# Reading an antibody interface with toxin Doc

This site on the Actinomycetes toxin Doc posed a problem of mixed chemistry. Its helices and loops presented acidic and basic side chains among nonpolar patches and exposed backbone, so a binder had to cover the greasy surfaces while finding partners for the polar groups it took out of water.

The target sequence was: MELRIDIRWLLDRQERVLGKELEVRDYSGLVAAIARHRVNTPHLDVGEPDAYWRAAALLDTIVLQRPLPARNELYGRAVAEAYLEVSGETLAASQQEWIQLIQDIRALRLTAYDIADRLRSWRQI

The starting antibody Fv was: VH: QVQLVQSGAEVKKPGSSVKVSCKASGYTFTDYGISWVRQAPGQGLEWMGRINPLSGYANYAQKFQGRVTITADKSTSTAYMELSSLRSEDTAVYYCARSLKYGYTSVAYAYWGQGTTVTVSS VL: QSVLTQPPSASGTPGQRVTISCSGSSSNILRDDVNWYQQLPGTAPKLLIYDNNKRLRGVPDRFSGSKSGTSASLAISGLQSEDEADYYCAADDRSNWTAVFGGGIKLTVL

Modelled complex:
């Protein structure tokens, strides 16, 4: 069963990972991330969304919409990893692989589907 | 309805450059990556590079790094591949291709141009 | 040297089942999906199988794909004379997001 999260889950992750020093600056970015990850038919040219696509939607939206004043990259990664772990998936990726993915996201090189493919390639076998 | 139409055959001298065009129609140009694949006579397929037409970001196979430049013009829905410092072994048919899937990095190329023959001879 | 290794040729007779292999590594086939192409002489390649085992619309049921570890296979059952072609596997390389093709395999139908 695929996990659907809400804004309280995101705020809890923000607090656990970053502490209370970084206040949410733009709640609309969190609302957008929640809405996007819940879509069941995101595009007709792709198959059914899976946990990797939903994690990618969260990661992409957080990194690009920048709901925090700083460290949105760390926050987005933490959310994606936590989402996949609760969904029963574990990633095997180096720090450099994560840095490159986030750089590619920020440079607008990837869609959420491309990001999902990269996350899926990192699954523990 | 998706079509990729490439520019015509070219004959080039060693040391020169060639620029092949790939005009896309029947879809939203910036939603899908364009990739370039070549095939020398009697040889296999060789991936050259790809471009994200929205951002302009391209990446290349190591073999072609420094000699190939892939670009896209959003206003004309046209991708270009330029190969410099041509050698006789660059004689090949050059194809552009678009992925089946929405996005930029998939290697599932469902749509191909007709190919452009480039002949490098002295 | 192709990053994905395919035997240079294979053969079969009409009605036979043939299997075409593709060997890669942990940086490509193990973690990324494999796609299969057919190329008839003088034409552009045609996508047959994507995402390891999914047939593109219009591809006959006798074509099937599979993947195990760092290897992938394309199987053709009920071989027909029009299946005589070159076959290529393709995948992304995870380390730098480049793509690779196998060296290709010429299938002859006797």
């Amino acid at each position: 069963m695929e996990l659907r999260i809400d804004i309280r889950w995101l705020l809890d992750r923000q607090e656990r990972v970053l502490g209370k020093e970084l206040e949410v600056r733009d709640y609309s970015g969190l609302v957008a991330a929640i809405a996007r990850h819940r879509v069941n038919t995101p595009h007709l040219d792709v198959g059914e969304p899976d946990a990797y696509w939903r994690a990618a939607a969260l990661l992409d939206t957080i990194v690009l919409q920048r709901p925090l004043p700083a460290r949105n990259e760390l926050y987005g990664r933490a959310v994606a990893e936590a989402y996949l772990e609760v969904s029963g998936e574990t990633l095997a990726a180096s720090q450099q692989e994560w840095i490159q993915l986030i750089q590619d996201i920020r440079a607008l090189r990837l869609t959420a589907y491309d990001i999902a493919d990269r996350l899926r390639s990192w699954r523990q076998i | 309805q998706v079509q990729l139409v490439q520019s015509g055959a070219e004959v080039k001298k060693p040391g020169s450059s060639v620029k092949v065009s790939c005009k896309a129609s029947g879809y939203t140009f910036t939603d899908y990556g364009i990739s370039w694949v070549r095939q020398a006579p009697g040889q296999g397929l060789e991936w050259m590079g790809r471009i994200n037409p929205l951002s302009g970001y391209a990446n290349y196979a190591q073999k072609f790094q420094g000699r190939v430049t892939i670009t896209a013009d959003k206003s004309t829905s046209t991708a270009y591949m330029e190969l410099s410092s041509l050698r006789s072994e660059d004689t090949a048919v050059y194809y552009c291709a678009r992925s089946l899937k929405y996005g930029y990095t998939s290697v599932a190329y469902a749509y191909w141009g007709q190919g452009t023959t480039v002949t490098v001879s002295s | 040297q192709s990053v994905l290794t395919q035997p240079p040729s294979a053969s079969g007779t009409p009605g036979q089942r043939v299997t075409i292999s593709c060997s890669g590594s942990s940086s490509n086939i193990l973690r990324d999906d494999v796609n299969w192409y057919q190329q008839l002489p003088g034409t552009a390649p045609k996508l047959l199988i994507y995402d390891n085992n999914k047939r593109l619309r219009g591809v006959p049921d006798r074509f099937s794909g599979s993947k195990s570890g760092t290897s992938a296979s394309l199987a053709i059952s009920g071989l027909q004379s029009e299946d005589e072609a070159d076959y290529y596997c393709a995948a992304d390389d995870r380390s730098n997001w480049t793509a690779v093709f196998g060296g290709g395999i010429k299938l002859t139908v006797l």

All structures here were modeled, and the binding outcomes were predicted from them rather than measured. HC and LC denote the binder's heavy and light chains, numbered sequentially rather than by an antibody scheme. Each round made one swap in the parent sequence, the best design up to that point.

1. LC R31W, in CDR-L1, was predicted to weaken binding greatly. The arginine had rested against target S121 and hydrogen-bonded to the backbone of target S121 and R123. With tryptophan, the complex could not be modeled reliably. A rigid indole probably could not reproduce the reach and hydrogen bonding of arginine, which was retained.

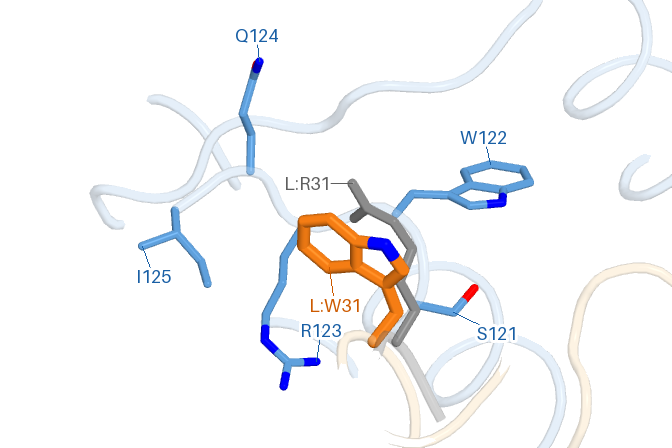
LC R31W is shown near target S121, R123 and I125, with the old side chain gray, the new one orange and target residues blue. Throughout, dashed lines are the polar contacts of just the one model drawn; the description keeps to bonds found in a majority of the models.

2. HC Y32T, in CDR-H1, gave a far poorer predicted binder. The tyrosine had hydrogen-bonded to target D45, whereas the variant found no dependable binding orientation and was dropped. Threonine also carries a hydroxyl, but may have lacked the necessary length or ring surface.

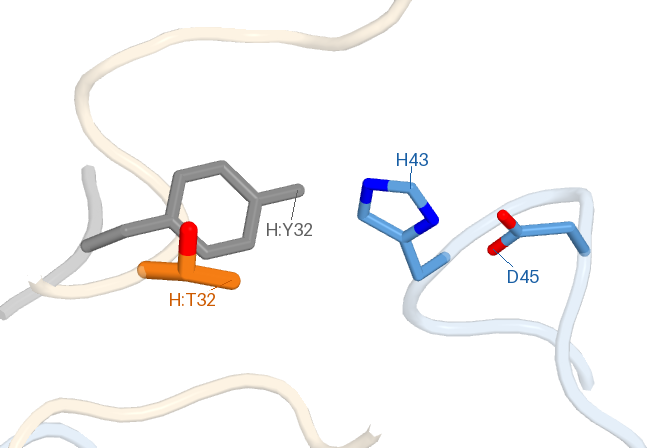
HC Y32T is shown with target H43 and D45.

3. HC Y102R, in CDR-H3, underperformed badly in silico. The ring had lain against target H43, T111 and Y113, a surface that plausibly suited a flat aromatic group better than a flexible cation. The variant yielded no trustworthy complex, and tyrosine stayed.

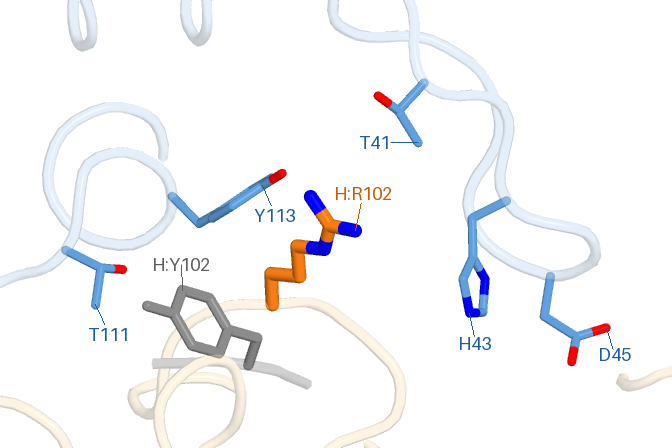
HC Y102R appears beside target H43, T111 and Y113.

4. LC S95R, in CDR-L3, left predicted affinity about the same. Serine had made no consistent contact, while arginine formed a salt bridge with target E97, hydrogen-bonded to the backbone of target A92 and leaned on target W122. The cost of desolvating and ordering a long side chain may have offset these additions. The swap was not kept.

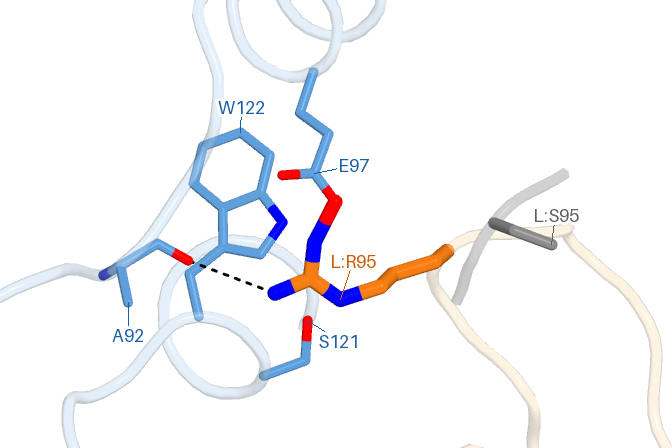
LC S95R is drawn with target A92, E97 and W122.

5. HC S55V, in CDR-H2, was predicted to strengthen binding. Serine had only grazed target A107, L108 and R109, but valine packed against the latter pair. Its methyl groups likely suited the leucine and the nonpolar stem of the arginine. The swap entered the parent sequence.

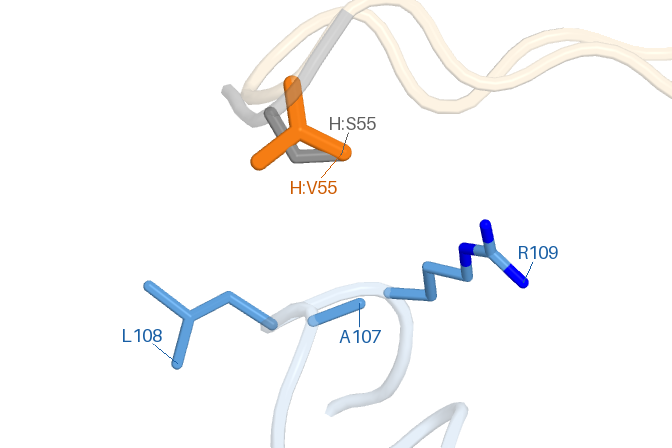
HC S55V is shown beside target A107, L108 and R109.

6. With HC K101G, in CDR-H3, predicted affinity was lower. Lysine had brushed target D45, and glycine merely brushed target V46. Elsewhere, packing was lost between HC Y32 and target D45 and between HC V55 and target R109. Glycine may have loosened the loop and shifted the interface, and it was discarded.

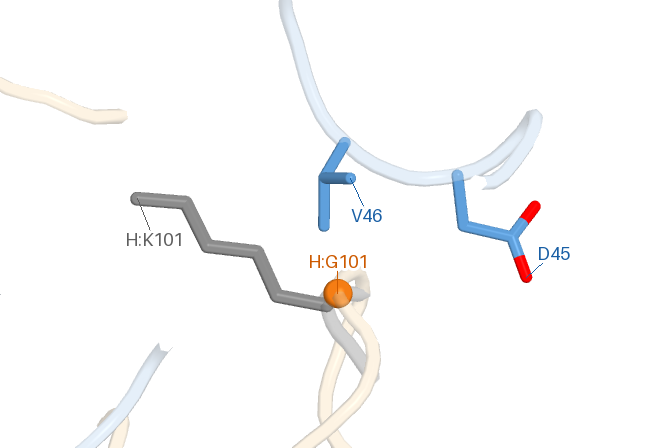
HC K101G appears with target D45 and V46.

7. HC Y32I was a much poorer predicted binder. Tyrosine had both packed against and hydrogen-bonded to target D45, while isoleucine made no lasting contact. HC L100 gained packing with target D45, as did HC Y104 with target L110, but HC Y102 lost its packing with target T111. As with threonine, a shorter, branched side chain seemed unable to replace the ring, so tyrosine remained.

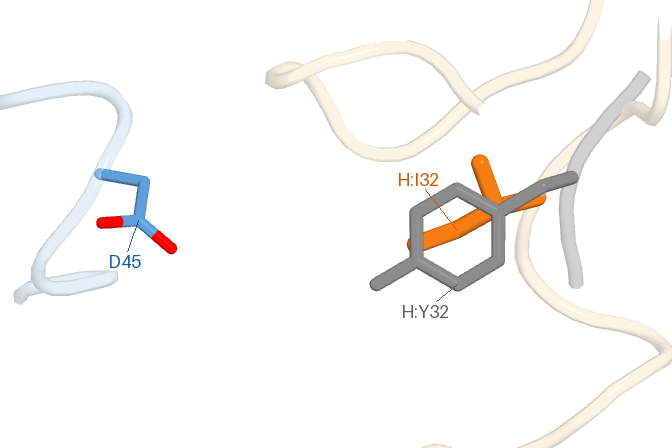
HC Y32I is drawn next to target D45.

8. LC R94K, in CDR-L3, performed on a par with the parent sequence in silico. The arginine had paired with target E97 in the starting model, but by now only skimmed target S121. Lysine packed against that serine and formed a salt bridge with target D117. Either cation appeared acceptable, and arginine was left in place.

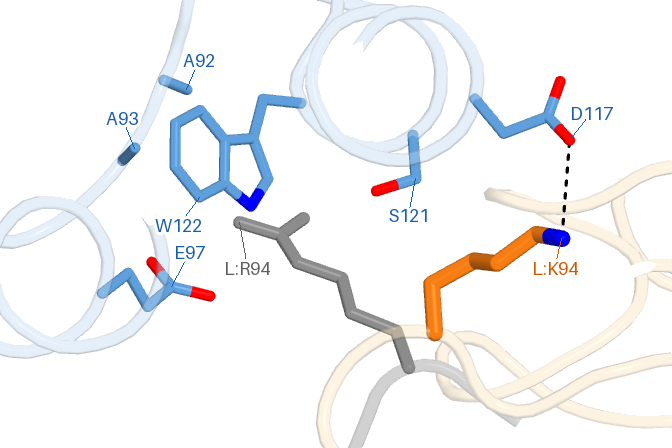
LC R94K is shown among target E97, D117, S121 and W122.

9. HC G103S, in CDR-H3, produced a better predicted binder. Glycine had scarcely met target T111 and D114, whereas serine hydrogen-bonded to that aspartate, a natural partner for a hydroxyl. HC N52 gained a hydrogen bond to the backbone of target L108, and HC L100 gained packing with target V46 and a bond from its own backbone to target H43. Meanwhile, HC Y32 lost its hold on target D45, and HC V55 its packing with target R109. The benefit may have come from the new hydroxyl, the wider adjustment or both. The swap was carried forward.

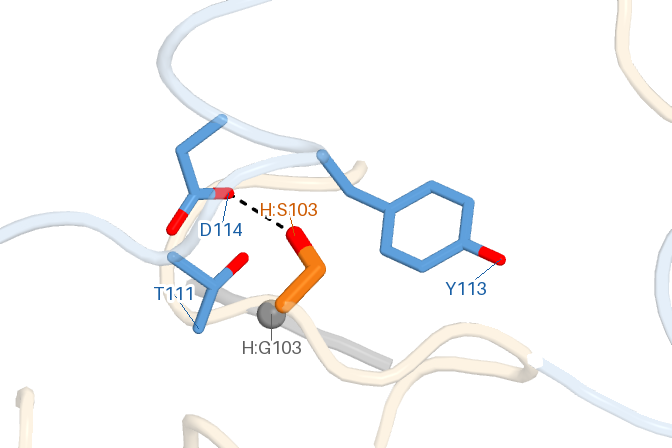
HC G103S appears beside target T111, Y113 and D114.

10. Predicted affinity was far lower with HC Y104N, in CDR-H3. Tyrosine had spread across target R109, L110 and T111 while its backbone hydrogen-bonded to target D114. No reliable complex emerged with the small, polar asparagine, suggesting that the ring's broad packing helped seat the loop. The parent sequence stood.

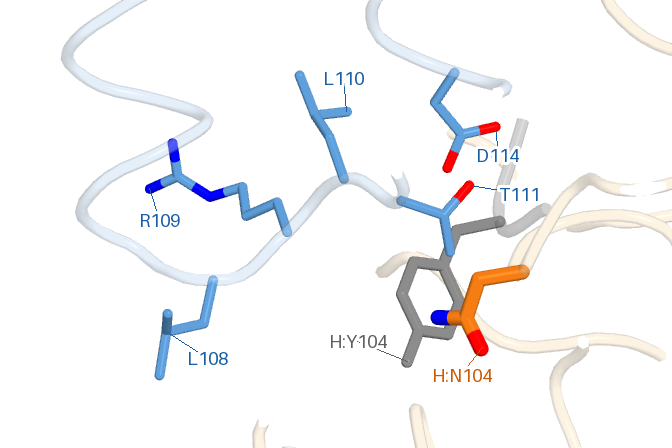
HC Y104N is drawn with target R109, L110, T111 and D114.

11. HC K101L underperformed in silico. Lysine by now lay against target V46 and Y113, but leucine made only glancing contact with target D45, and HC L100 lost its interactions with target H43 and V46. New contacts from HC Y102 to target H43 and from LC R94 to target D117 did not compensate. Together with the glycine result, this suggested a preference for lysine's long, unbranched shape or its charge, and lysine stayed.

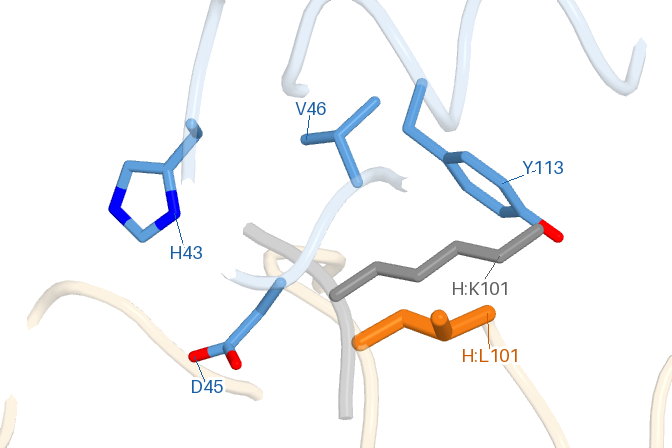
HC K101L is shown with target H43, D45, V46 and Y113.

12. HC L100H, in CDR-H3, was predicted to weaken binding sharply. Leucine had packed against target V46, with its backbone hydrogen-bonded to target H43. The variant could not be placed with confidence and was set aside. A polar imidazole was presumably a poor match for the valine.

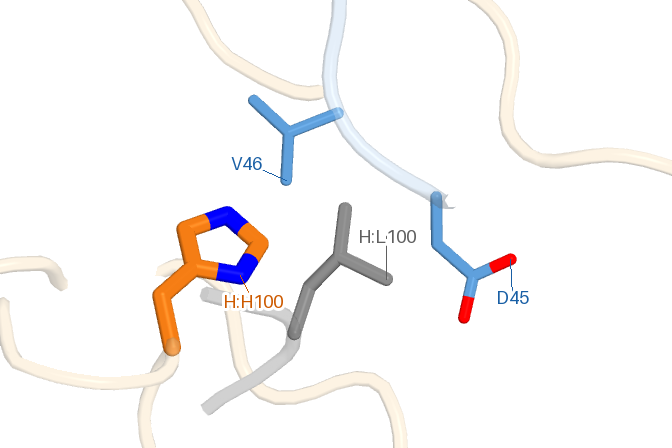
HC L100H is overlaid on the parent sequence's pose near target D45 and V46.

13. HC Y32R gave a far poorer predicted binder, with no convincing bound arrangement, and was rejected. Tyrosine had only lightly touched target H43 in this parent sequence, so direct contacts did not explain so large a loss. Given the threonine and isoleucine results, the ring may also have supported the antibody's own loops.

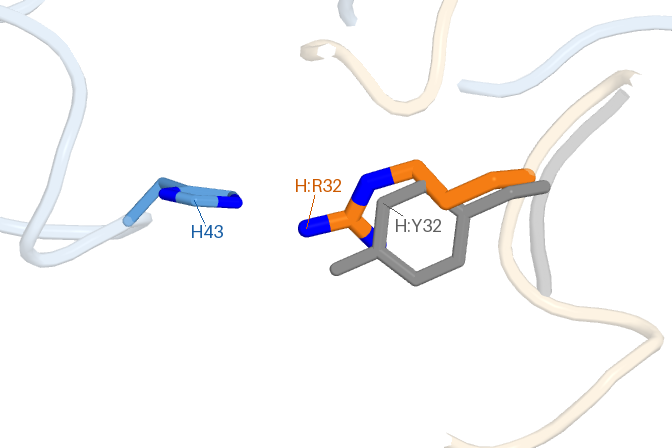
HC Y32R is superimposed on the parent sequence's pose beside target H43.

14. LC D32M, in CDR-L1, outperformed the parent sequence in silico. Both side chains made only marginal contact with target D117 and S121. However, LC R94 regained its salt bridge with target E97, hydrogen-bonded to the backbone and side chain of target S121, and no longer sat close to the positive charge of target R118. The benefit may therefore have been indirect, perhaps helped by removing an acid near target D117. The swap joined the parent sequence.

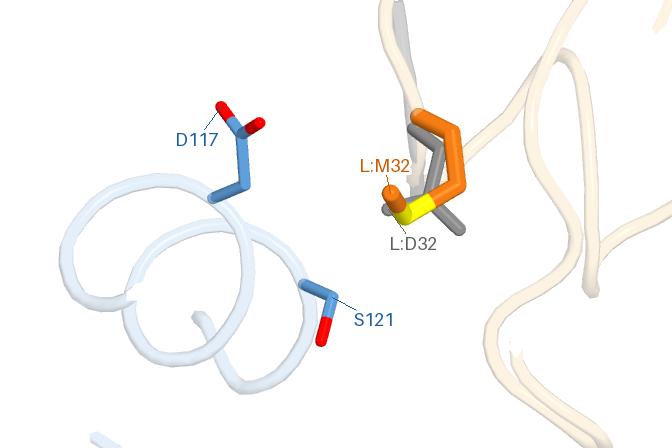
LC D32M appears with target D117 and S121.

15. HC T105S, in CDR-H3, made little difference to predicted affinity. Serine preserved the backbone and side-chain hydrogen bonds to target D114 but gave up threonine's packing against it, implying that the methyl group contributed little. Threonine was retained.

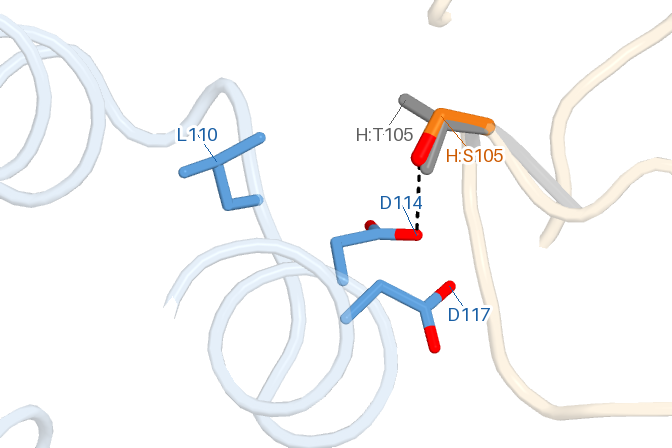
HC T105S is drawn near target L110, D114 and D117.

16. HC N52F, in CDR-H2, was predicted to weaken binding. Asparagine had hydrogen-bonded to the backbone of target L108 and R109, whereas phenylalanine simply rested on that arginine. The packing apparently did not repay the lost polar interactions, and the swap was dropped.

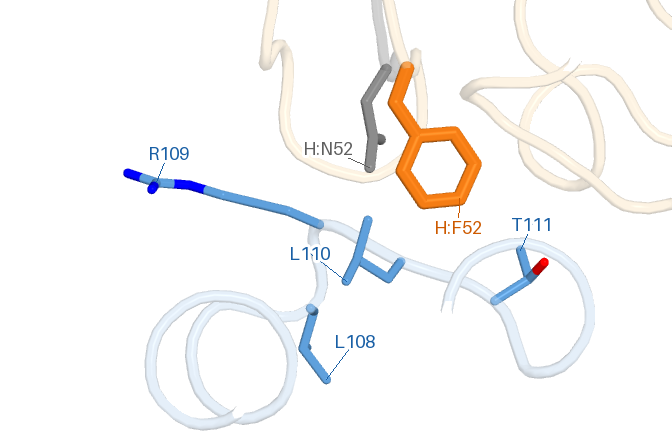
HC N52F is shown alongside target L108, R109, L110 and T111.

The best design combined HC S55V/G103S with LC D32M. It was a far better predicted binder than the starting antibody, and its interface was modeled with confidence.

Its sequence was: VH: QVQLVQSGAEVKKPGSSVKVSCKASGYTFTDYGISWVRQAPGQGLEWMGRINPLVGYANYAQKFQGRVTITADKSTSTAYMELSSLRSEDTAVYYCARSLKYSYTSVAYAYWGQGTTVTVSS VL: QSVLTQPPSASGTPGQRVTISCSGSSSNILRMDVNWYQQLPGTAPKLLIYDNNKRLRGVPDRFSGSKSGTSASLAISGLQSEDEADYYCAADDRSNWTAVFGGGIKLTVL

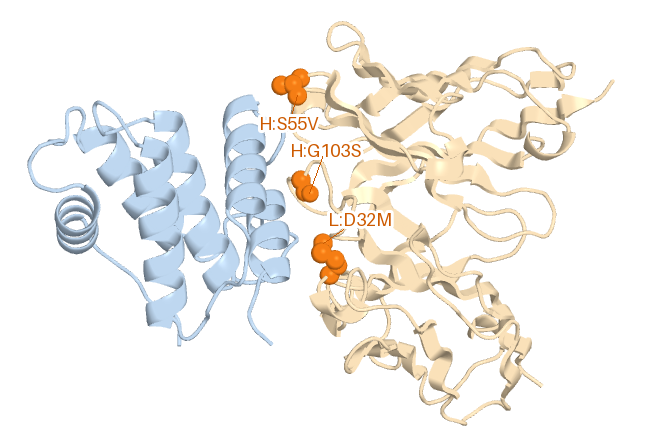
The whole final complex is shown with the target pale blue, the binder pale orange and the side chains of HC S55V/G103S and LC D32M as orange spheres.

The predictions favored an interface centered on CDR-H3. Aromatic rings at HC 102 and 104 covered target R109, L110, T111 and Y113, while small hydroxyl side chains at HC 103 and 105 engaged target D114. Leucine at HC 100 and lysine at HC 101 packed against target V46. Around this center, the models preferred tyrosine at HC 32 and, beside target L108 and R109, a hydrogen-bonding amide at HC 52 and a small nonpolar group at HC 55. They also favored arginine at LC 31 for the backbone of target S121 and R123, and methionine over aspartate at LC 32, and they accepted either arginine or lysine at LC 94.

The predictions argued against replacing the tyrosines at HC 32, 102 and 104, disturbing HC 100 or 101, or trading hydrogen bonds to the target backbone for aromatic bulk. Extra salt bridges from CDR-L3 did not by themselves ensure higher predicted affinity.